# Designing a minibinder against a hemerythrin-like protein

The target is a hemerythrin-like domain-containing protein from Pseudomonadota.

Target sequence: MQWEDEYSVGVAELDDQHKGIIDLFTVINAAIDSREGWSDVFFKLEKLREHARFHFAVEVSLMRMHGYSKLAEHVEQHKHFLDKLDQLQMTTLSRQVTMNTIEYLGNWYSEHMKTQDREFVRYIIDHGKVNLTHPPAA

Starting minibinder, 64 residues: MESKREEFVREIEREIERRERAGDSSDADPLRDFLEVFLKFGVENEEDFESFRRLFYRFFIGRQ

Predicted structure:
């Protein structure tokens, strides 16, 4: 799985967090292919889980700040992703089953970005009057 | 450097307090959640830190 321009939600800071998650999918798949120790794969899976939790919490904060009407629906989608990761880490699975599950999650996440994340960012831009062309305040 | 992170945390905390004093608890709660994310996940590299700072100013402080 690699970053593609069609994944952009139009906000560089969120795109950067998405790229970080996509990079972790790539690193995990490489670790599985190289036959590294299973404990190393589990460590990388935990990093993916923590980065996803971080990113999802940032998104929820933005949605709450701007009153996004589909917040609860979006949180359920986040829960689906995290539940799948938890299931993967809680069971002894073959290398192939782990690879297939990670591929599923990567494809699910790319669709989530293109649809659900893009929708909420558009909502916030329309209602919050965010100026994406201005320099950051920093 | 650790001092930049500490300054950012204090800046967010001041904004939370300002919003709570103004009676804007509905605006303070999401910002408190945002701060908890920053502290809990220990943003480890300079790029992620700067990205987090820009999100704060753009989406929680707003333009200007």
């Amino acid at each position: 799985m690699q970053w593609e321009d069609e994944y952009s939600v139009g906000v560089a800071e969120l795109d950067d967090q998405h790229k970080g998650i996509i990079d972790l999918f790539t690193v995990i798949n490489a670790a599985i292919d190289s036959r590294e120790g299973w404990s190393d794969v589990f460590f990388k899976l935990e990093k993916l889980r923590e980065h996803a939790r971080f990113h999802f919490a940032v998104e929820v904060s933005l949605m709450r700040m701007h009153g996004y009407s589909k917040l609860a629906e979006h949180v359920e989608q986040h829960k689906h992703f995290l539940d799948k990761l938890d299931q993967l880490q809680m069971t002894t699975l073959s290398r192939q089953v782990t690879m297939n599950t990670i591929e599923y999650l990567g494809n699910w996440y790319s669709e989530h970005m293109k649809t659900q994340d893009r929708e909420f960012v558009r909502y916030i831009i329309d209602h919050g009057k965010v100026n994406l062309t201005h320099p950051p305040a920093a | 450097m650790e001092s930049k992170r500490e300054e950012f945390v204090r800046e967010i905390e001041r904004e939370i307090e300002r919003r709570e004093r103004a009676g804007d608890s509905s605006d303070a709660d999401p910002l408190r959640d945002f701060l908890e994310v920053f502290l809990k996940f220990g943003v480890e590299n300079e790029e992620d830190f700067e990205s987090f700072r820009r999100l704060f100013y753009r989406f929680f402080i707003g333009r200007q």

The starting design rests its second and third helices against a mostly helical face of the target. From the second helix, binder Val37 and Phe41 lie against target Phe54, while binder Asp33 forms a salt bridge with target Arg64. From the third, binder Phe59 and Phe60 meet a hydrophobic patch around target Leu62, and binder Arg54 and Arg58 pair with target Glu13.

All structures and changes in binding here come from computation, not experiment. Each variant is built on the best design so far, the incumbent, and compared with it.

## Around the target's Phe54

What happens when binder Phe41 goes to Leu and Leu55 to Ile? Phe41, in the second helix, lies against target Glu50, Arg53 and Phe54. Leu55, in the third, touches target Glu13.

Prediction: The variant is less likely to bind, by the model, and is dropped. No reliable complex emerges. Leucine may cover less surface than the ring, or isoleucine's branch near the backbone may suit the helix poorly, but the effects cannot be separated.

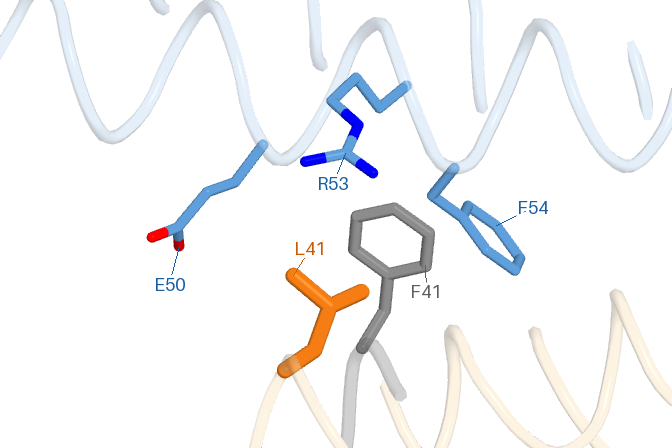
Binder Phe41 to Leu near target Glu50, Arg53 and Phe54, with the old side chain gray, the new one orange and target residues blue. The close-ups each come from a single predicted structure, whose polar contacts are dashed; the discussion ignores those that don't recur across predictions.

How does binder Phe41 to Tyr fare alone? This adds a hydroxyl to the ring that touches target Glu50, Arg53 and Phe54.

Prediction: Predicted affinity holds about steady, and Phe41 stays. Tyrosine keeps the contacts with target Arg53 and Phe54, though not Glu50. The shared ring probably does the useful packing.

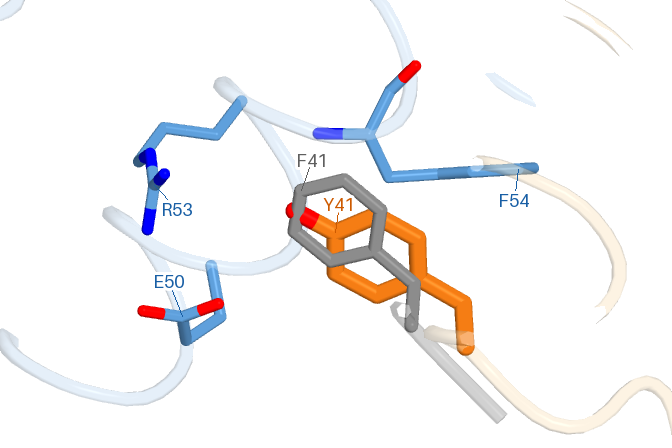
Binder Phe41 to Tyr beside target Glu50, Arg53 and Phe54.

What about binder Phe52 to Leu? Phe52 reaches from the third helix to target Phe54.

Prediction: The mutation is expected to help, and Leu52 enters the incumbent. Leucine touches the same target ring, so the contacts alone do not explain the gain. A smaller, more flexible hydrophobic side chain may simply fit more comfortably.

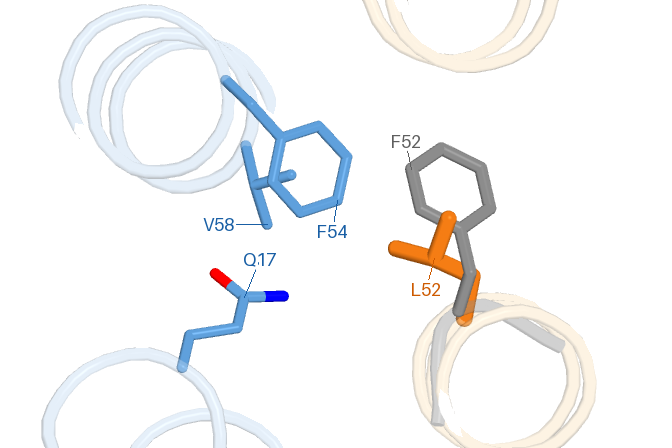
Binder Phe52 to Leu with target Gln17, Phe54 and Val58.

## The patch around the target's Val11 and Leu62

What follows from binder Arg58 to Met with Phe59 to Tyr? In the third helix, Arg58 forms a salt bridge with target Glu13. Phe59 nestles against target Val11, Leu62, Ile124 and Val130, and has a backbone hydrogen bond with target His66.

Prediction: Predicted affinity decreases sharply, and neither mutation is kept. The model cannot place the binder with confidence. Methionine cannot make the salt bridge, and tyrosine brings a polar hydroxyl to a greasy site; either could be responsible.

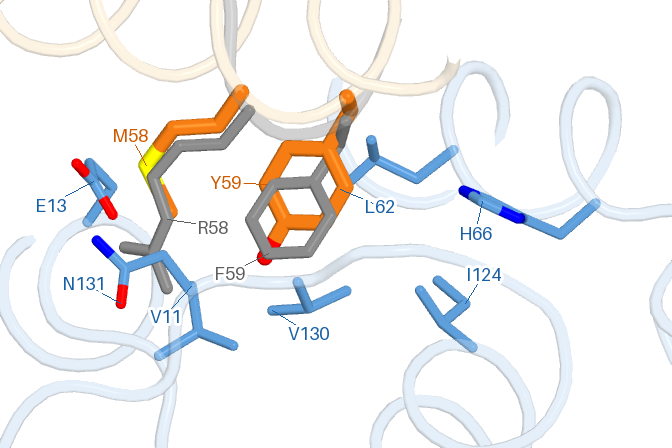
Binder Arg58 to Met and Phe59 to Tyr, with target Val11, Glu13, Leu62, His66 and Ile124 among the residues drawn.

And binder Phe59 to Arg by itself? The ring being replaced is the one among target Val11, Leu62, Ile124 and Val130.

Prediction: This is computed to be strongly unfavorable, so Phe59 remains. Again there is no dependable bound structure. Burying a charge among hydrocarbon side chains is costly, and both variants at this position are consistent with a site that prefers a nonpolar occupant.

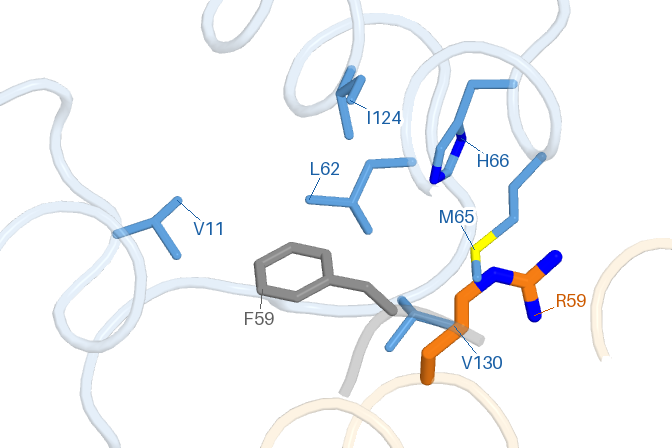
Binder Phe59 to Arg amid target Val11, Leu62, Met65, His66, Ile124 and Val130.

## Along the binder's second and third helices

What comes of binder Phe34 to Asn plus Val43 to Phe? In the incumbent, Phe34 of the second helix only grazes target Ser61, and Val43, in a loop, brushes target Phe54.

Prediction: By the model, the variant is far less likely to bind, and it is discarded. Its position on the target is uncertain, and such light contacts hardly explain the loss. Perhaps Phe34 supports the binder's own fold, or a ring at position 43 crowds its neighbors.

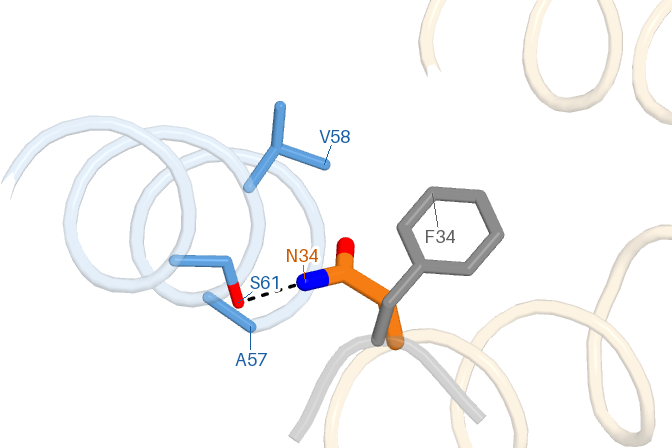
Binder Phe34 to Asn near target Ala57, Val58 and Ser61.

How do binder Pro30 to Arg and Ser51 to Asn fare together? Pro30, in the second helix, rests on target Arg64 and Met65. Ser51, in the third, just reaches target Glu13.

Prediction: Predicted affinity increases greatly, and both mutations are carried forward. Arg30 still lies against target Arg64 and Met65. Asn51 sits against target Glu13 and hydrogen-bonds to its backbone and to target Gln17. The longer amide plausibly reaches partners that serine cannot, while replacing proline may steady the helix. The credit cannot be assigned to either alone.

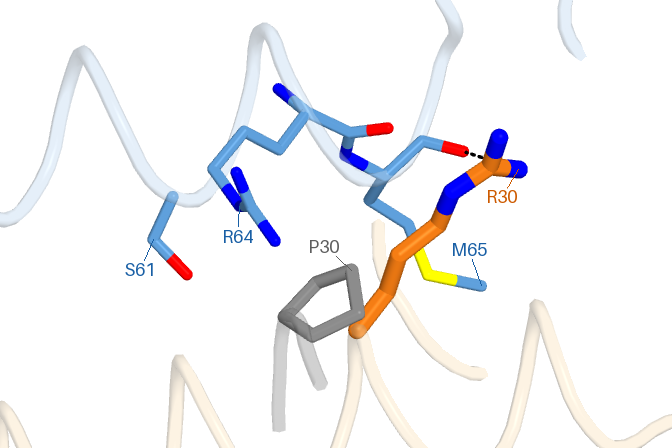
Binder Pro30 to Arg beside target Ser61, Arg64 and Met65.

What if binder Asn51 goes to Lys and Leu52 to Val? Asn51 holds those hydrogen bonds to target Glu13 and Gln17, and Leu52 now touches target Val58 as well as Phe54.

Prediction: The pair is expected to hurt badly, and the incumbent stands. The model finds no convincing complex. Lysine lacks the amide's ability both to donate and to accept hydrogen bonds, while valine is shorter than leucine and less suited to a helix. Either or both may matter.

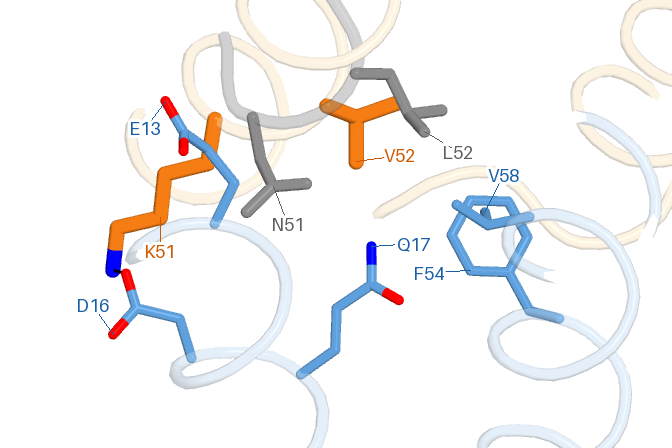
Binder Asn51 to Lys and Leu52 to Val with target Glu13, Asp16, Gln17, Phe54 and Val58.

What does binder Asp48 to Arg do? Asp48 sits in the third helix and makes no lasting contact with the target.

Prediction: The change is computed to be highly favorable, and Arg48 joins the incumbent. It forms a salt bridge with target Glu50, hydrogen-bonds to target His51 and lies against target Phe54. A long, positive side chain seems well matched to an acid beside an aromatic ring, where the short, negative aspartate offers little.

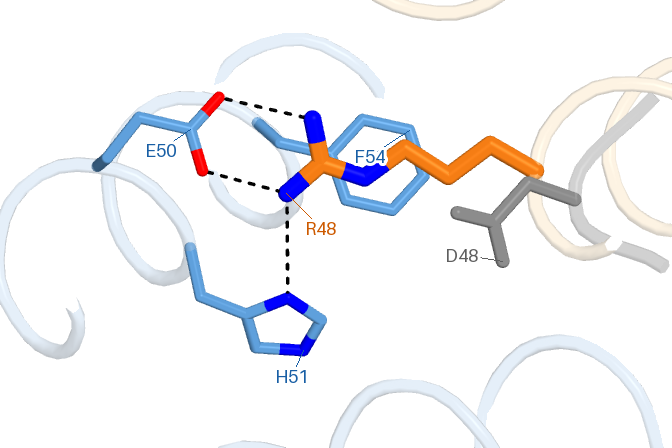
Binder Asp48 to Arg facing target Glu50, His51 and Phe54.

## The binder's first helix, third helix and loops

How does binder Arg18 to Lys compare? Arg18, in the first helix, has no regular partner on the target.

Prediction: The variant is about as likely to bind, by the model, and is not adopted. Lysine keeps the charge and likewise finds no partner. Elsewhere, binder Tyr57 gains a contact with target Pro135, without evident benefit.

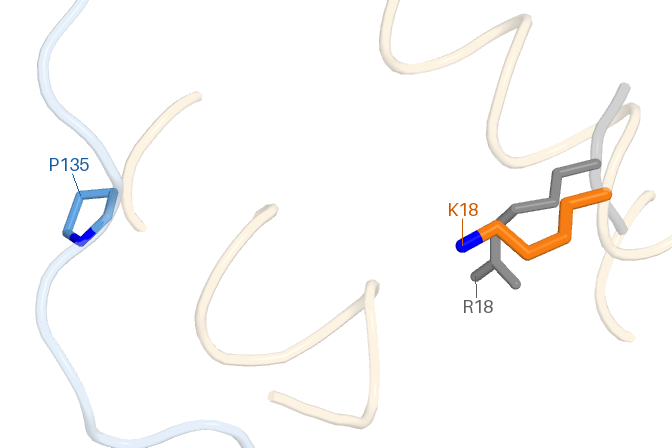
Binder Arg18 to Lys, shown with target Pro135.

What about binder Ile61 to Leu? This loop residue follows the third helix and does not consistently touch the target.

Prediction: Little effect on binding is expected, so Ile61 stays. Leucine skims target Asn131. Binder Arg53 gains a hydrogen bond to the backbone of target Pro136, and binder Tyr57 gains a backbone hydrogen bond with target Asn131 and contact with Pro135. These partners lie near the target's chain end, which may be too mobile to offer much.

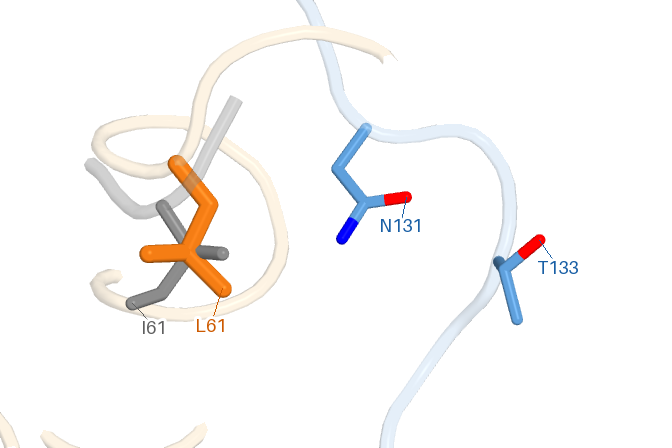
Binder Ile61 to Leu near target Asn131 and Thr133.

What results from binder Arg48 to Glu with Phe60 to Tyr? Arg48 engages target Glu50, His51 and Phe54. Phe60, in the third helix, covers target Ser61, Leu62 and Met65.

Prediction: Predicted affinity decreases, and the variant is set aside. Glu48 retains only a faint contact with target His51. Tyr60 keeps the ring's packing and adds hydrogen bonds to target Ser61 and the backbone of Leu62. Elsewhere, binder Leu52 loses target Val58, binder Arg30 comes close to the like-charged target Arg64, and binder Arg63 meets target His66. The charge reversal is the likelier cause, given the earlier comparison of Asp48 with Arg, but the effect of Tyr60 alone is unknown.

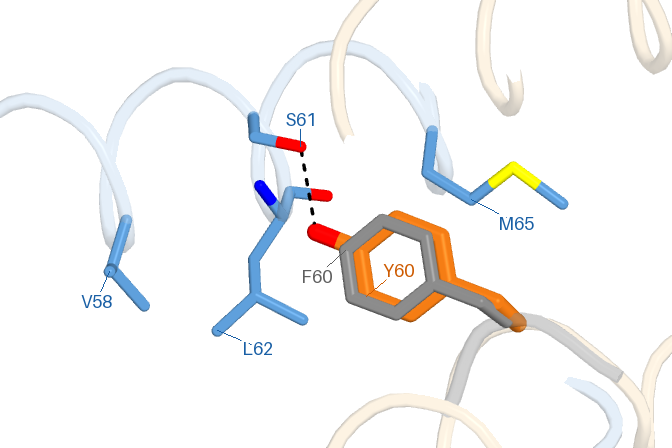
Binder Phe60 to Tyr against target Val58, Ser61, Leu62 and Met65.

How do binder Arg19 to Tyr and Glu44 to Arg fare? Neither Arg19, in the first helix, nor Glu44, in a loop, keeps hold of the target.

Prediction: The pair is computed to be roughly neutral and is not retained. Tyr19 brushes target Met65, while Arg44 finds no steady partner. Binder Arg58 loses its salt bridge with target Glu13, which suggests that this bridge is dispensable here or that something offsets its loss.

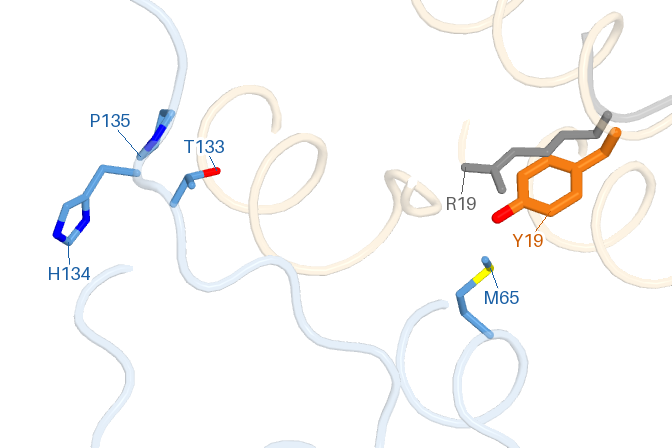
Binder Arg19 to Tyr with target Met65, Thr133, His134 and Pro135.

What happens with binder Arg19 to Leu and Gly62 to Ala? Arg19 has no stable target contact, and Gly62, in the loop after the third helix, lightly touches target Asn131.

Prediction: No real change in affinity is predicted, and the incumbent continues. Leu19 remains unengaged, and Ala62 makes a glancing contact with target Lys129. Trading one marginal contact for another probably counts for little.

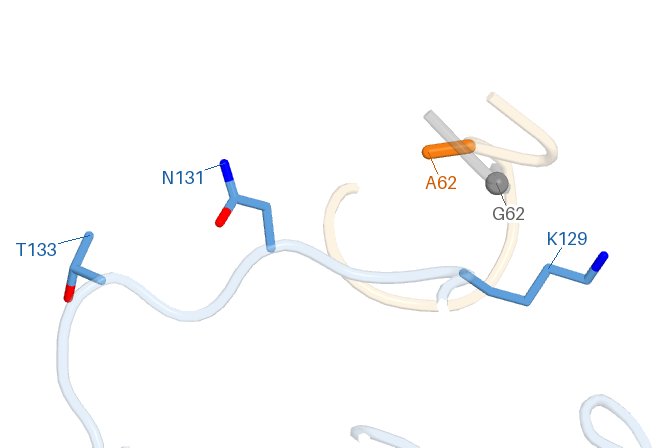
Binder Gly62 to Ala near target Lys129, Asn131 and Thr133.

And binder Arg19 to Leu paired with Asp24 to Arg? Like Arg19, the loop residue Asp24 lacks a consistent target partner.

Prediction: Together they are expected neither to help nor to hurt, and neither is kept. Both new side chains stay free of lasting target contacts. Reversing a charge seems to matter little when no partner is engaged.

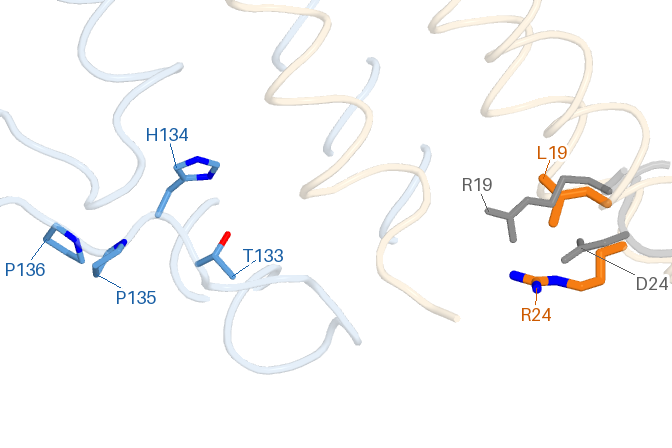
Binder Arg19 to Leu and Asp24 to Arg, shown with target Thr133, His134, Pro135 and Pro136.

What does binder Arg18 to His do? This first-helix arginine has no persistent contact with the target.

Prediction: Predicted affinity is essentially unchanged, and Arg18 stays. Histidine makes no steady contact either. Together with the lysine variant, this suggests a position outside the working interface.

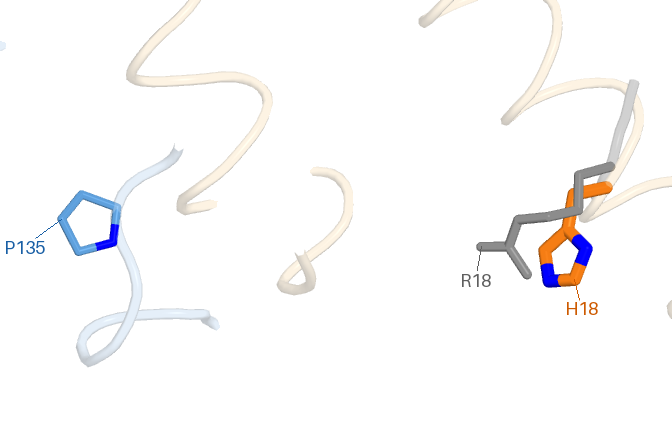
Binder Arg18 to His, shown with target Pro135.

## What this target wants from a binder

Best design overall: MESKREEFVREIEREIERRERAGDSSDADRLRDFLEVFLKFGVENEERFENLRRLFYRFFIGRQ

It carries Pro30 to Arg, Asp48 to Arg, Ser51 to Asn and Phe52 to Leu. By the model, it is far more likely to bind than the starting design, and its interface is predicted with confidence.

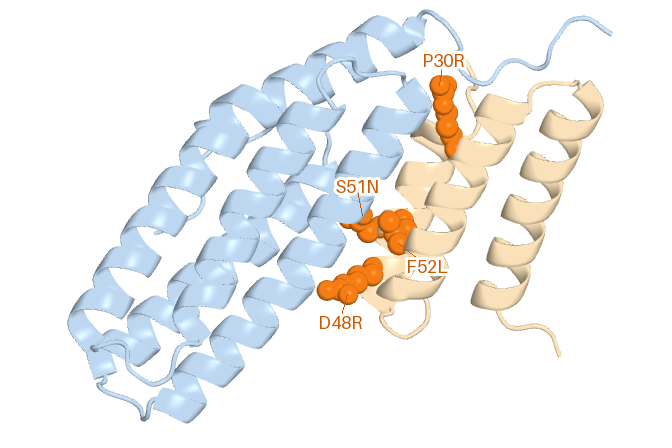
The final complex, with the target pale blue, the binder pale orange and the side chains that differ from the start as orange spheres.

The predictions favor nonpolar cover for two patches. Around target Val11, Leu62, Met65 and Ile124, that means binder Phe59 and Phe60, with the stronger evidence for Phe59. Around target Phe54, they favor leucine over phenylalanine at binder position 52, and accept either phenylalanine or tyrosine at 41.

Beside those patches, they favor well-matched polar groups. Binder Arg48 serves target Glu50 and His51. Binder Asn51 hydrogen-bonds to target Gln17 and the backbone of Glu13, and binder Arg30 hydrogen-bonds to the backbone of target Arg64 in the final model, although these two are supported only as a pair. Salt bridges from binder Asp33 to target Arg64, and from binder Arg54 and Arg58 to target Glu13, persist, but none is tested alone.

The predictions argue against arginine at binder position 59 and an acid at 48. They also discourage the paired mutations tried at binder positions 41 and 55, 58 and 59, 34 and 43, and 51 and 52, without showing which member does the harm. The mutations tried at binder positions 18, 19, 24, 44, 61 and 62, away from the main contacts, bring no clear predicted gain.